# Designing a minibinder against endoribonuclease YbeY

The chemical problem at this site is that greasy and charged groups sit side by side. The target, endoribonuclease YbeY from a Candidatus Uhrbacteria bacterium, presents an arginine-bearing helix, strands with both hydrophobic and polar side chains, and a glycine-rich loop with acidic groups nearby. A binder has to cover the nonpolar surface while accommodating the charges around it.

Target sequence: MIRPQINQALVPAPSRIALPWLKRLLRAIEKRLRLRGIWTLSIAFVDHRTMRRLNLTYRDRGRVTDILSFAGVGDGQSLGELVLAWPYVRDEAKRNKKSLKEELALLLIHGVLHLVGYDHETARDASKMLPLQEKILQDFLKR

Starting binder, 70 residues: MKEKILKVLERIMKKLKKKGGKKIKKLLEYAIRLFIAVEQGNPALESVEVSDSDSDEEVFEKLLKAWRKQ

Here is the predicted structure of the unmutated complex.
């Protein structure tokens, strides 16, 4: 079971994630992954400036990122942290003609899959991660 | 003061990134959360006084103490 902590103070109030919605999404992920145990997950929304500083400080690659994942370790069963650039989420939802919640669901599924060890940098890794990501999203959206 | 604290946290994050182990990764997690909280103007962290004689580690400990008390 994933127990979320979320910092969304920067997000406009009408656009903030309701905790029941987030928990339902996390239950869909846990079910598909058959995740056992109790895990904490930290989620934070930041602006572009904060994201840029974290990228420059923490990552070696110059990839444009809209989400950062920081794997947790052992003690207290921390799954890790997901940091999302709020302006990116907003803009991607508009560009893809999706609701904010649908875009957020996709990004959060993607981030959690990274935290549990999935990758999509090679074609082999992508052939495993992306179909699983899509299955979870469809399971979640049909409810 | 805010920028000075952010630069300390950036140096701490870089130092911790180079190291391994469970305790180090936990400290890195805290440093990232503190960085975001300071950037976003957390009141408990804004009241932390940092002197020029404080080492980066001393600043980090002050921030952790203030953050845990809220």
């Amino acid at each position: 079971m994933i127990r979320p902590q979320i910092n969304q103070a920067l997000v406009p109030a009408p656009s903030r994630i309701a905790l029941p919605w987030l928990k339902r999404l996390l239950r869909a992920i846990e079910k598909r992954l058959r995740l056992r145990g109790i895990w904490t997950l930290s989620i934070a929304f930041v602006d572009h400036r904060t994201m840029r500083r974290l990228n420059l400080t923490y990552r070696d690659r110059g990839r444009v990122t809209d989400i950062l994942s920081f794997a947790g370790v052992g003690d207290g069963q921390s799954l890790g942290e997901l940091v999302l650039a709020w302006p990116y989420v907003r803009d991607e939802a508009k560009r893809n003609k999706k609701s904010l919640k649908e875009e957020l669901a996709l990004l959060l599924i993607h981030g959690v899959l990274h935290l549990v060890g999935y990758d999509h940098e090679t074609a082999r890794d992508a052939s495993k991660m992306l179909p699983l990501q899509e299955k979870i999203l469809q399971d979640f959206l049909k409810r | 003061m805010k920028e000075k604290i952010l630069k300390v946290l950036e140096r701490i994050m870089k130092k911790l990134k180079k190291k391994g182990g469970k305790k180090i990764k936990k400290l890195l997690e805290y440093a990232i959360r503190l960085f975001i909280a300071v950037e976003q103007g957390n009141p408990a962290l804004e009241s932390v006084e940092v002197s020029d004689s404080d080492s980066d580690e001393e600043v980090f400990e002050k921030l952790l103490k203030a953050w845990r008390k809220q």

All structures and outcomes here are computed, and none comes from a binding experiment.

The starting binder uses two helices and the loop between them. Helix 1 runs along the target helix that carries Arg49, Arg53 and Thr57, while helix 2 lies across both that helix and the strands. Each mutant is made from, and compared with, the best design so far, which I call the parent sequence.

## 1. Glu10Asp

Glu10Asp, in helix 1, comes out behind in the prediction. In the parent sequence, Glu10 forms a salt bridge with the target's Arg53 and rests against its Thr57. Aspartate keeps the charge but is one methylene shorter, so reach may matter here. That remains an inference, because the mutant has no reliably modelled position on the target.

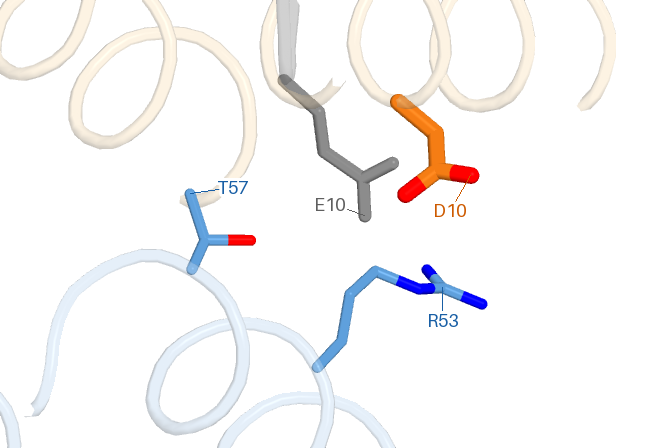
Glu10Asp beside the target's Arg53 and Thr57, with the old side chain in gray, the new one in orange and target residues in blue. In every panel, a dashed line is a polar contact in that particular model; some don't hold up in repeat predictions, and the text doesn't count them.

## 2. Glu3Gln

With Glu3Gln, near the start of helix 1, the modelled interface deteriorates. Glu3 pairs with the target's Arg49 and Arg53. Glutamine has nearly the same shape but no charge, which suggests that the attraction to these arginines is useful. The complex is too uncertain to show what Gln3 does instead.

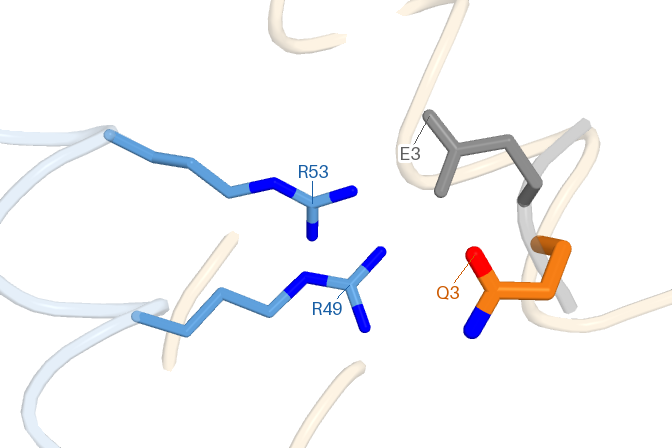
Glu3Gln with the target's Arg49 and Arg53.

## 3. Lys14Val and Arg33Tyr

Combining Lys14Val with Arg33Tyr puts the mutant far behind in the prediction. Lys14 in helix 1 originally lies against the target's Thr57, and Arg33 in helix 2 packs and pairs with its Glu81. Valine is short and a poorer helix former, while tyrosine replaces a flexible cation with a rigid ring. No dependable pose emerges, and either change could be responsible.

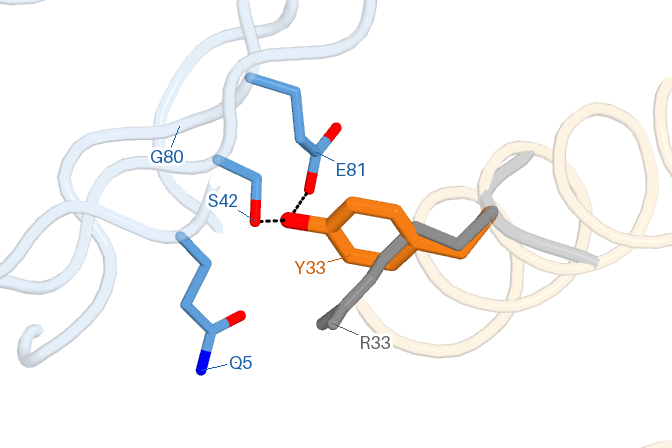
Arg33Tyr among the target's Gln5, Ser42, Gly80 and Glu81.

## 4. Glu10Arg, Lys22Gly and Ile36Val

The modelled interface deteriorates sharply with Glu10Arg, Lys22Gly and Ile36Val. Arginine puts a positive charge where Glu10 pairs with the target's Arg53. Valine trims a carbon from Ile36, which sits in helix 2 against the target's hydrophobic Val46, Leu54 and Val83. Lys22, in the binder's loop, only grazes the target's Val73 and Gly74. Repulsion and looser packing are both plausible, but the mutant cannot be placed well enough to check.

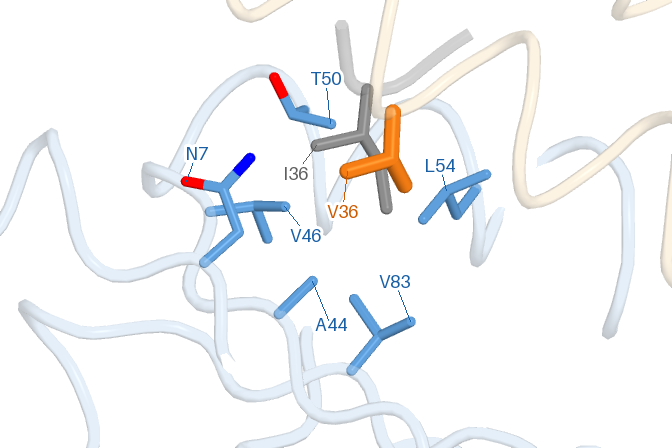
Ile36Val with target residues including Val46, Leu54 and Val83.

## 5. Leu6Phe and Arg33Ala

Leu6Phe with Arg33Ala comes out far behind in the prediction. Leu6 in helix 1 leans on the target's Arg53, and phenylalanine asks for more room there. Alanine removes most of the side chain that reaches the target's Glu81. With the binding geometry unresolved, the effect of added bulk at one position cannot be separated from that of truncation at the other.

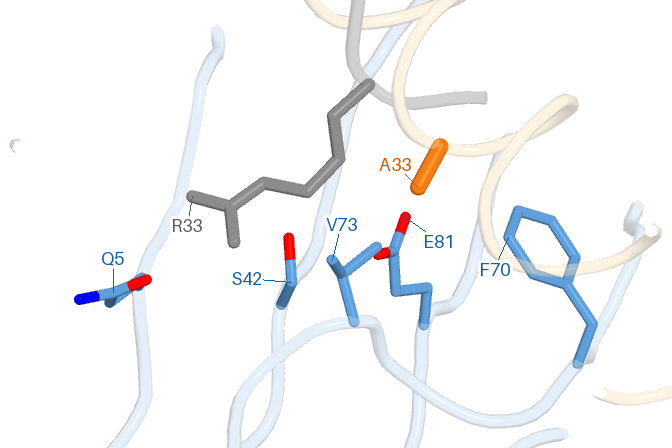
Arg33Ala near the target's Ser42, Phe70, Val73 and Glu81.

## 6. Leu6Phe, Lys26Leu and Glu29Tyr

Under Leu6Phe, Lys26Leu and Glu29Tyr, the modelled interface deteriorates badly. Besides altering the contact with the target's Arg53, this mutant replaces polar partners in helix 2: Lys26 forms a salt bridge with the target's Asp75, and Glu29 hydrogen-bonds to its Ser78. The new contacts are uncertain. Phe6 is shared with the previous mutant, which makes it a suspect without establishing its role.

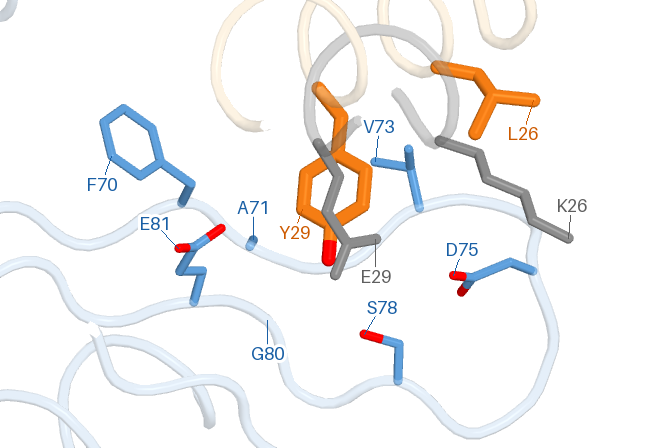
Glu29Tyr and Lys26Leu with target residues including Asp75, Ser78 and Glu81.

## 7. Glu39Arg

Glu39Arg alone leaves the design far behind in the prediction. Glu39, late in helix 2, makes salt bridges with the target's Arg49 and Arg53. Reversing its charge would crowd another arginine against that pair. Electrostatic repulsion is the natural reading, although there is no trustworthy arrangement of the mutant complex to confirm it.

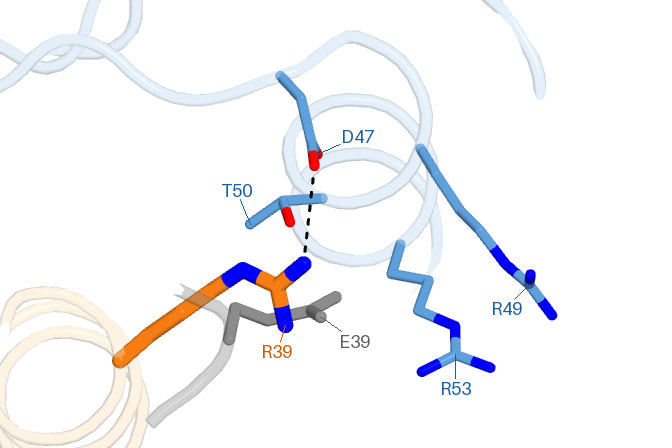
Glu39Arg beside the target's Asp47, Arg49, Thr50 and Arg53.

## 8. Leu6Val, Glu10Tyr and Met13Val

Leu6Val, Glu10Tyr and Met13Val together make the modelled interface deteriorate greatly. The original residues form a stripe along helix 1: Leu6 meets the target's Arg53, Glu10 its Arg53 and Thr57, and Met13 its Leu54 and Thr57. The mutant finds no convincing placement. Shorter, beta-branched valines could cost both reach and helix stability, and tyrosine cannot supply the salt bridge.

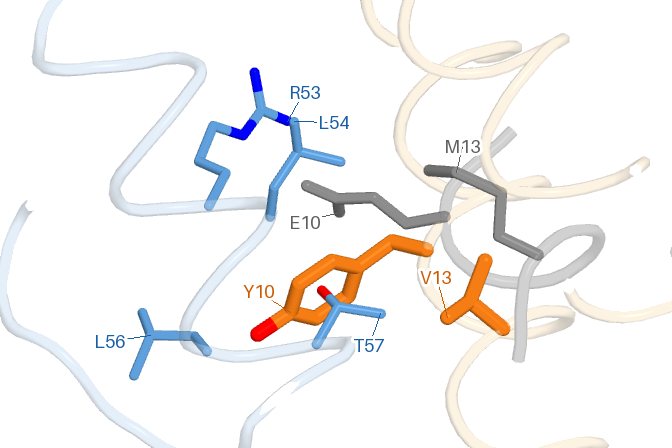
Glu10Tyr and Met13Val along the target's Arg53, Leu54, Leu56 and Thr57.

## 9. Leu28Tyr and Arg33Leu

The helix 2 pair Leu28Tyr and Arg33Leu comes out behind in the prediction. Leu28 in the parent sequence touches the target's Tyr58, and Arg33 pairs with its Glu81. Tyrosine may be awkwardly large for the first spot, and leucine offers nothing polar at the second. Without a reliable pose, the contacts do not settle the cause.

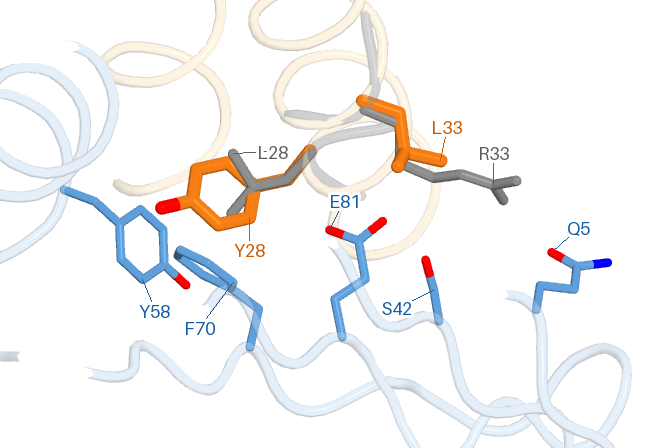
Arg33Leu and Leu28Tyr, laid onto the pose of the parent sequence, near the target's Ser42, Tyr58, Phe70 and Glu81.

## 10. Glu3Trp, Lys17Met and Phe35Met

With Glu3Trp, Lys17Met and Phe35Met, the modelled interface deteriorates. Tryptophan removes an acid facing the target's Arg49 and Arg53. Lys17, in the binder's loop, normally packs against the target's Tyr58, hydrogen-bonds to its backbone and pairs with the target's Asp60; methionine could mimic only the packing. Phe35 in helix 2 gives up a ring that covers the target's Thr50, Arg53 and Leu54. The mutant's placement is uncertain, so no single loss can be blamed.

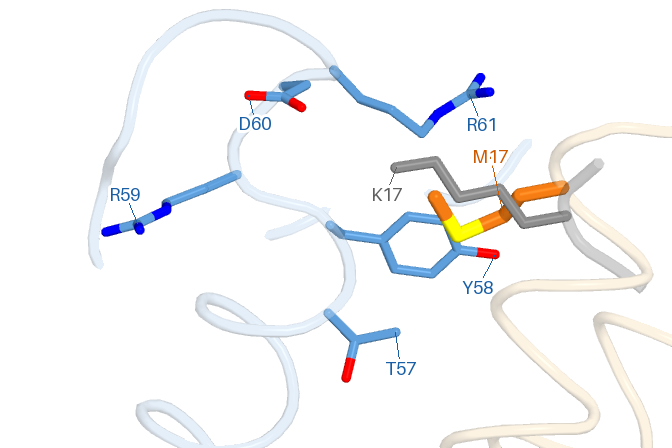
Lys17Met with target residues including Thr57, Tyr58 and Asp60.

## 11. Glu39Met

Glu39Met comes out ahead in the prediction and is carried into the parent sequence. The salt bridges to the target's Arg49 and Arg53 give way to packing against both arginines and its Thr50. Elsewhere, the binder's Leu28 slips away from the target's Tyr58.

Arginine has a hydrocarbon stem and a flat head, and a flexible, neutral methionine can lie against either. Taken with Glu39Arg, this suggests that packing can more than replace the acid at this position, whereas a positive charge fits poorly.

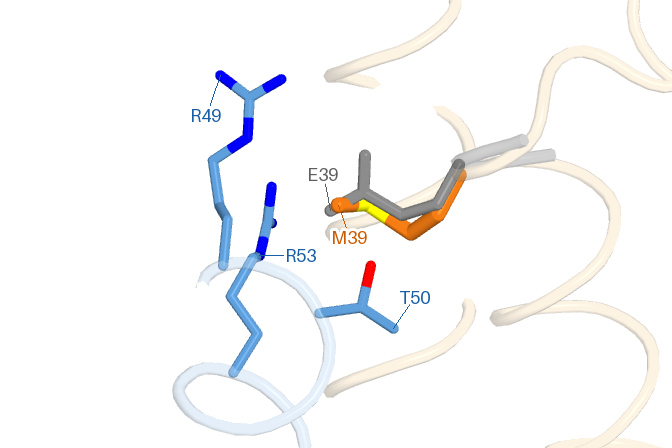
Glu39Met against the target's Arg49, Thr50 and Arg53.

## 12. Glu3Leu, Lys22Glu and Glu29Phe

The mutant carrying Glu3Leu, Lys22Glu and Glu29Phe falls behind the new parent sequence in the prediction. Leu3 loses the salt bridge to the target's Arg53 and finds no lasting contact. Binder position 22 moves from the target's Val73 to its Gly74, adding a hydrogen bond to that backbone. Phe29 forfeits the hydrogen bond to the target's Ser78 and merely brushes its Gly80 and Glu81. The losses appear to outweigh the new loop contact.

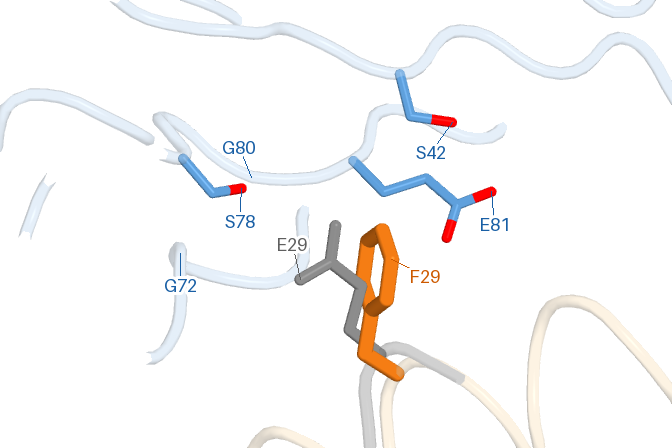
Glu29Phe with target residues including Ser78, Gly80 and Glu81.

## 13. Glu3Val and Glu10Tyr

Glu3Val plus Glu10Tyr makes the modelled interface deteriorate severely. Both glutamates pair with the target's Arg53 in the parent sequence, and neither replacement carries a charge. No clear binding mode remains to inspect, but the result agrees with the single changes at these positions: helix 1 seems to rely on its long acidic side chains.

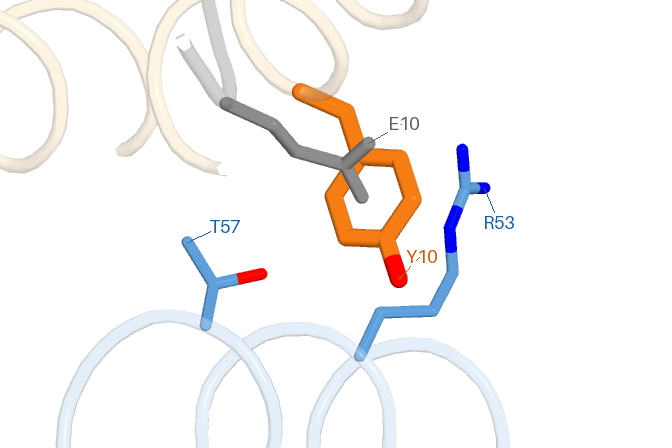
Glu10Tyr next to the target's Arg53 and Thr57.

## 14. Leu28Glu and Glu29Met

With Leu28Glu and Glu29Met, the modelled interface improves greatly, and both changes are kept. Leu28 hardly reaches the target's Tyr58, whereas Glu28 packs against it and forms a hydrogen bond. Met29 trades a hydrogen bond with the target's Ser78 for packing on its Gly80, where the lack of a side chain leaves backbone accessible. It also removes an acid that, in the starting design, sits near the target's Glu81.

The neighbours adjust too. The binder's Met13 and Ile32 gain contact with the target's Tyr58, Met13 leaves the target's Thr57, and the binder's Lys17 shifts its hydrogen bond from the backbone of Tyr58 to that of Thr57. Moving the acid by one position plausibly suits both surroundings, though the credit belongs to the pair.

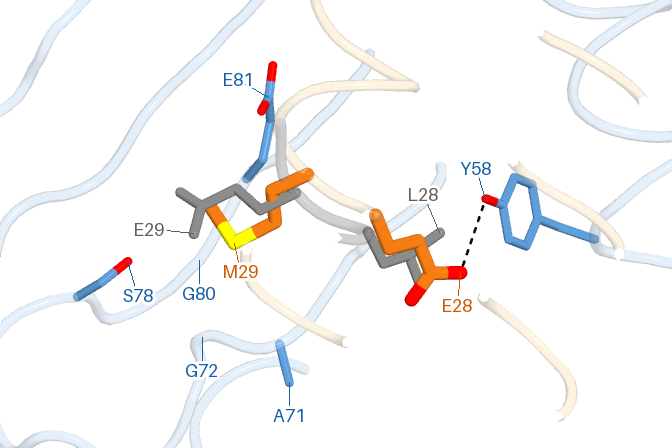
Glu29Met and Leu28Glu with target residues including Tyr58, Ser78, Gly80 and Glu81.

## 15. Lys17His, Leu27Gln and Arg33Gln

Lys17His, Leu27Gln and Arg33Gln come out ahead in the prediction, and all three join the parent sequence. His17 stays against the target's Tyr58 but drops lysine's links to the target's Asp60 and Thr57 backbone. Position 27 in helix 2 has no stable target contact before or after. Gln33 exchanges the salt bridge with the target's Glu81 for a hydrogen bond to its Ser42.

Meanwhile, the binder's Lys23 settles against the target's Ala71, Gly72 and Val73. A better-seated loop may explain the gain, and the discarded salt bridges look dispensable in this setting.

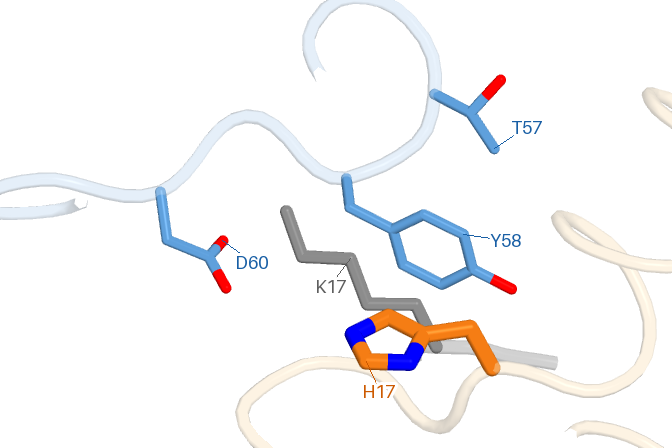
Lys17His beside the target's Thr57, Tyr58 and Asp60.

## 16. Lys23Met and Gln40Met

Lys23Met with Gln40Met lands far behind in the prediction. Met23 does not maintain lysine's packing along the target's Ala71 to Val73. The adjacent binder residue, Ile24, loses its contact with the target's Phe70 and its backbone hydrogen bonds to Ala71 and Val73. In helix 2, Met40 touches the target's Leu10 but cannot reproduce glutamine's hydrogen bonds to the target's Asn7 and Phe45 backbone. Either disrupted region could account for the decline.

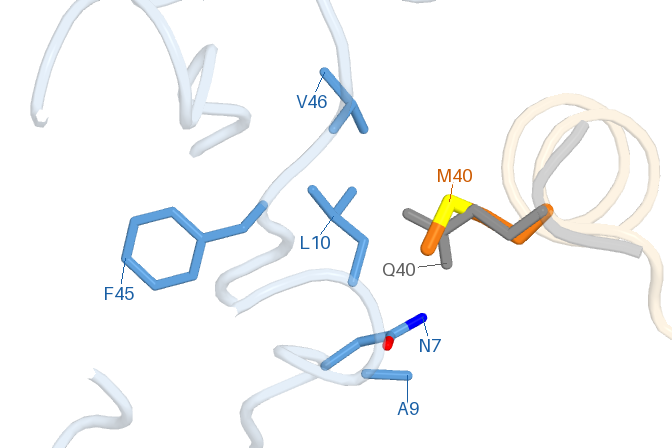
Gln40Met with target residues including Asn7, Leu10 and Phe45.

## 17. Ile24Tyr and Met39Leu

The modelled interface deteriorates steeply with Ile24Tyr and Met39Leu. In the binder's loop, Tyr24 keeps neither isoleucine's packing on the target's Phe70 nor its backbone pairing, and Lys23 also comes away. Leu39 touches only the target's Thr50, where methionine also reaches Arg49 and Arg53. A shorter, branched side chain may cover those arginines poorly, but the loop change prevents a clean test.

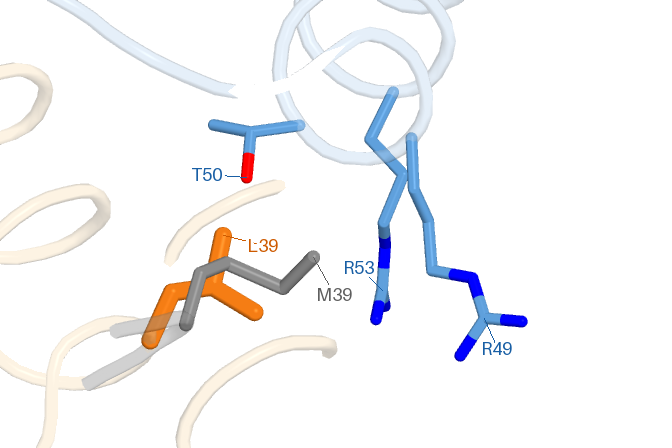
Met39Leu with the target's Arg49, Thr50 and Arg53.

## 18. Ile24Asp and Ile32Lys

Ile24Asp with Ile32Lys comes out about level in the prediction, so the parent sequence stays. Asp24 loses isoleucine's hold on the target, the binder's Lys23 leaves the target's Ala71 and Gly72, and its Lys14 leaves the target's Thr57. In helix 2, however, Lys32 preserves the packing on the target's Tyr58 and Phe70 and adds a salt bridge to its Glu81. Lysine's greasy stem and charged tip may offset the losses, or the loop contacts may matter less than they seem to.

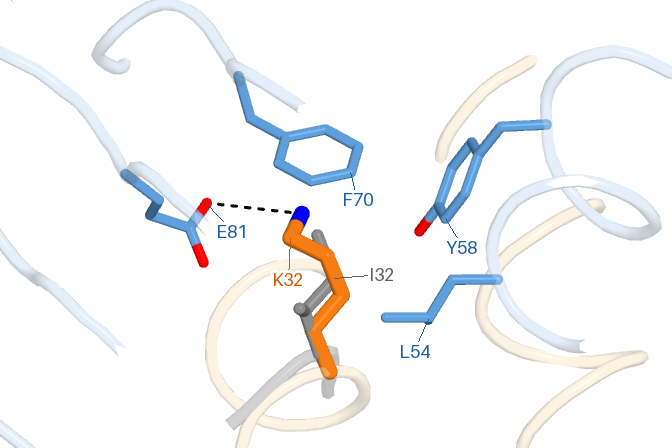
Ile32Lys among the target's Leu54, Tyr58, Phe70 and Glu81.

## 19. Met29Val and Phe35Tyr

Met29Val and Phe35Tyr put the mutant far behind in the prediction. Met29 lies over the target's Gly80 and Glu81, while valine scarcely reaches the latter. Tyr35 stays on the target's Arg53 and Leu54 and hydrogen-bonds to the arginine, but loses the target's Thr50. The binder's Leu6 also parts from Arg53, and its Lys26 from the target's Asp75. The new hydrogen bond apparently does not repay these scattered losses.

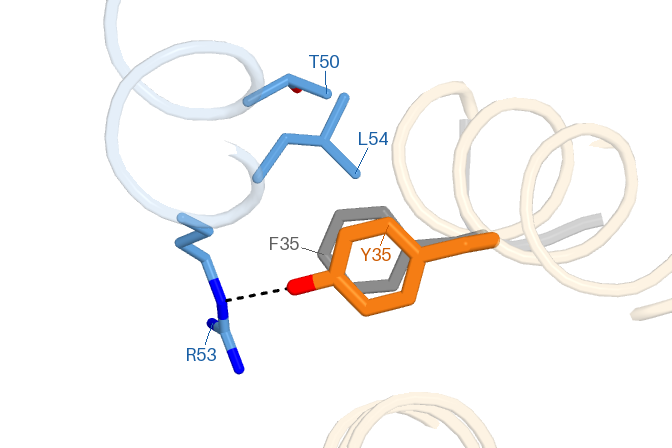
Phe35Tyr against the target's Thr50, Arg53 and Leu54.

## The resulting design

The best design is mutant 15, which comes out far ahead of the start in the prediction and has a confidently modelled interface. It carries Lys17His, Leu27Gln, Leu28Glu, Glu29Met, Arg33Gln and Glu39Met.

Final binder: MKEKILKVLERIMKKLHKKGGKKIKKQEMYAIQLFIAVMQGNPALESVEVSDSDSDEEVFEKLLKAWRKQ

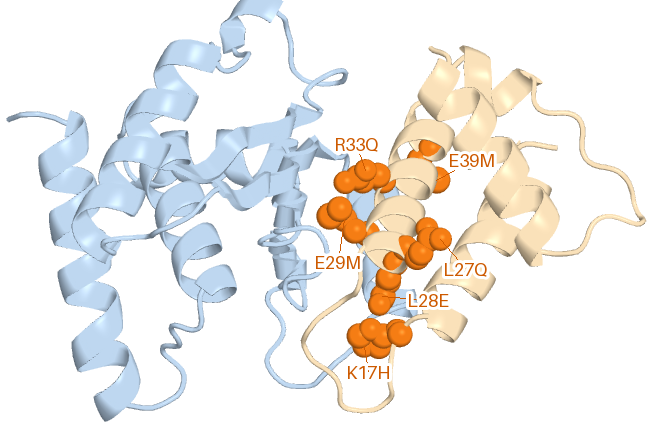
The whole final complex, with the target in pale blue, the binder in pale orange and the side chains that differ from the start as orange spheres.

## What this target wants from a binder

Around the target's Arg49 and Arg53, the predictions favor a mixture of charge and packing: glutamates at binder positions 3 and 10, and methionine at 39. These preferences have the most direct support, since each is tested by a single change. In the best model, the binder's Leu6, Met13, Phe35 and Ile36 supply nonpolar cover for the same target helix, with Ile36 extending onto the strands.

Near the target's Tyr58, the favored combination is a hydrogen-bonding Glu28, a packing His17 and a side chain at binder position 32 with enough hydrocarbon to reach the target's Phe70 as well. Toward the strands, the predictions favor the binder's long, neutral Met29 and the amides of Gln33 and Gln40, with Lys23 and Ile24 lying along the target's Phe70 to Val73. These choices rest on combined changes and are individually less certain.

The predictions argue against arginine at binder position 39, shortening the acid at 10 and neutralizing the acid at 3. More tentatively, they disfavor trimming packing residues to valine or adding aromatic bulk at the interface, since every mutant that includes either comes out behind.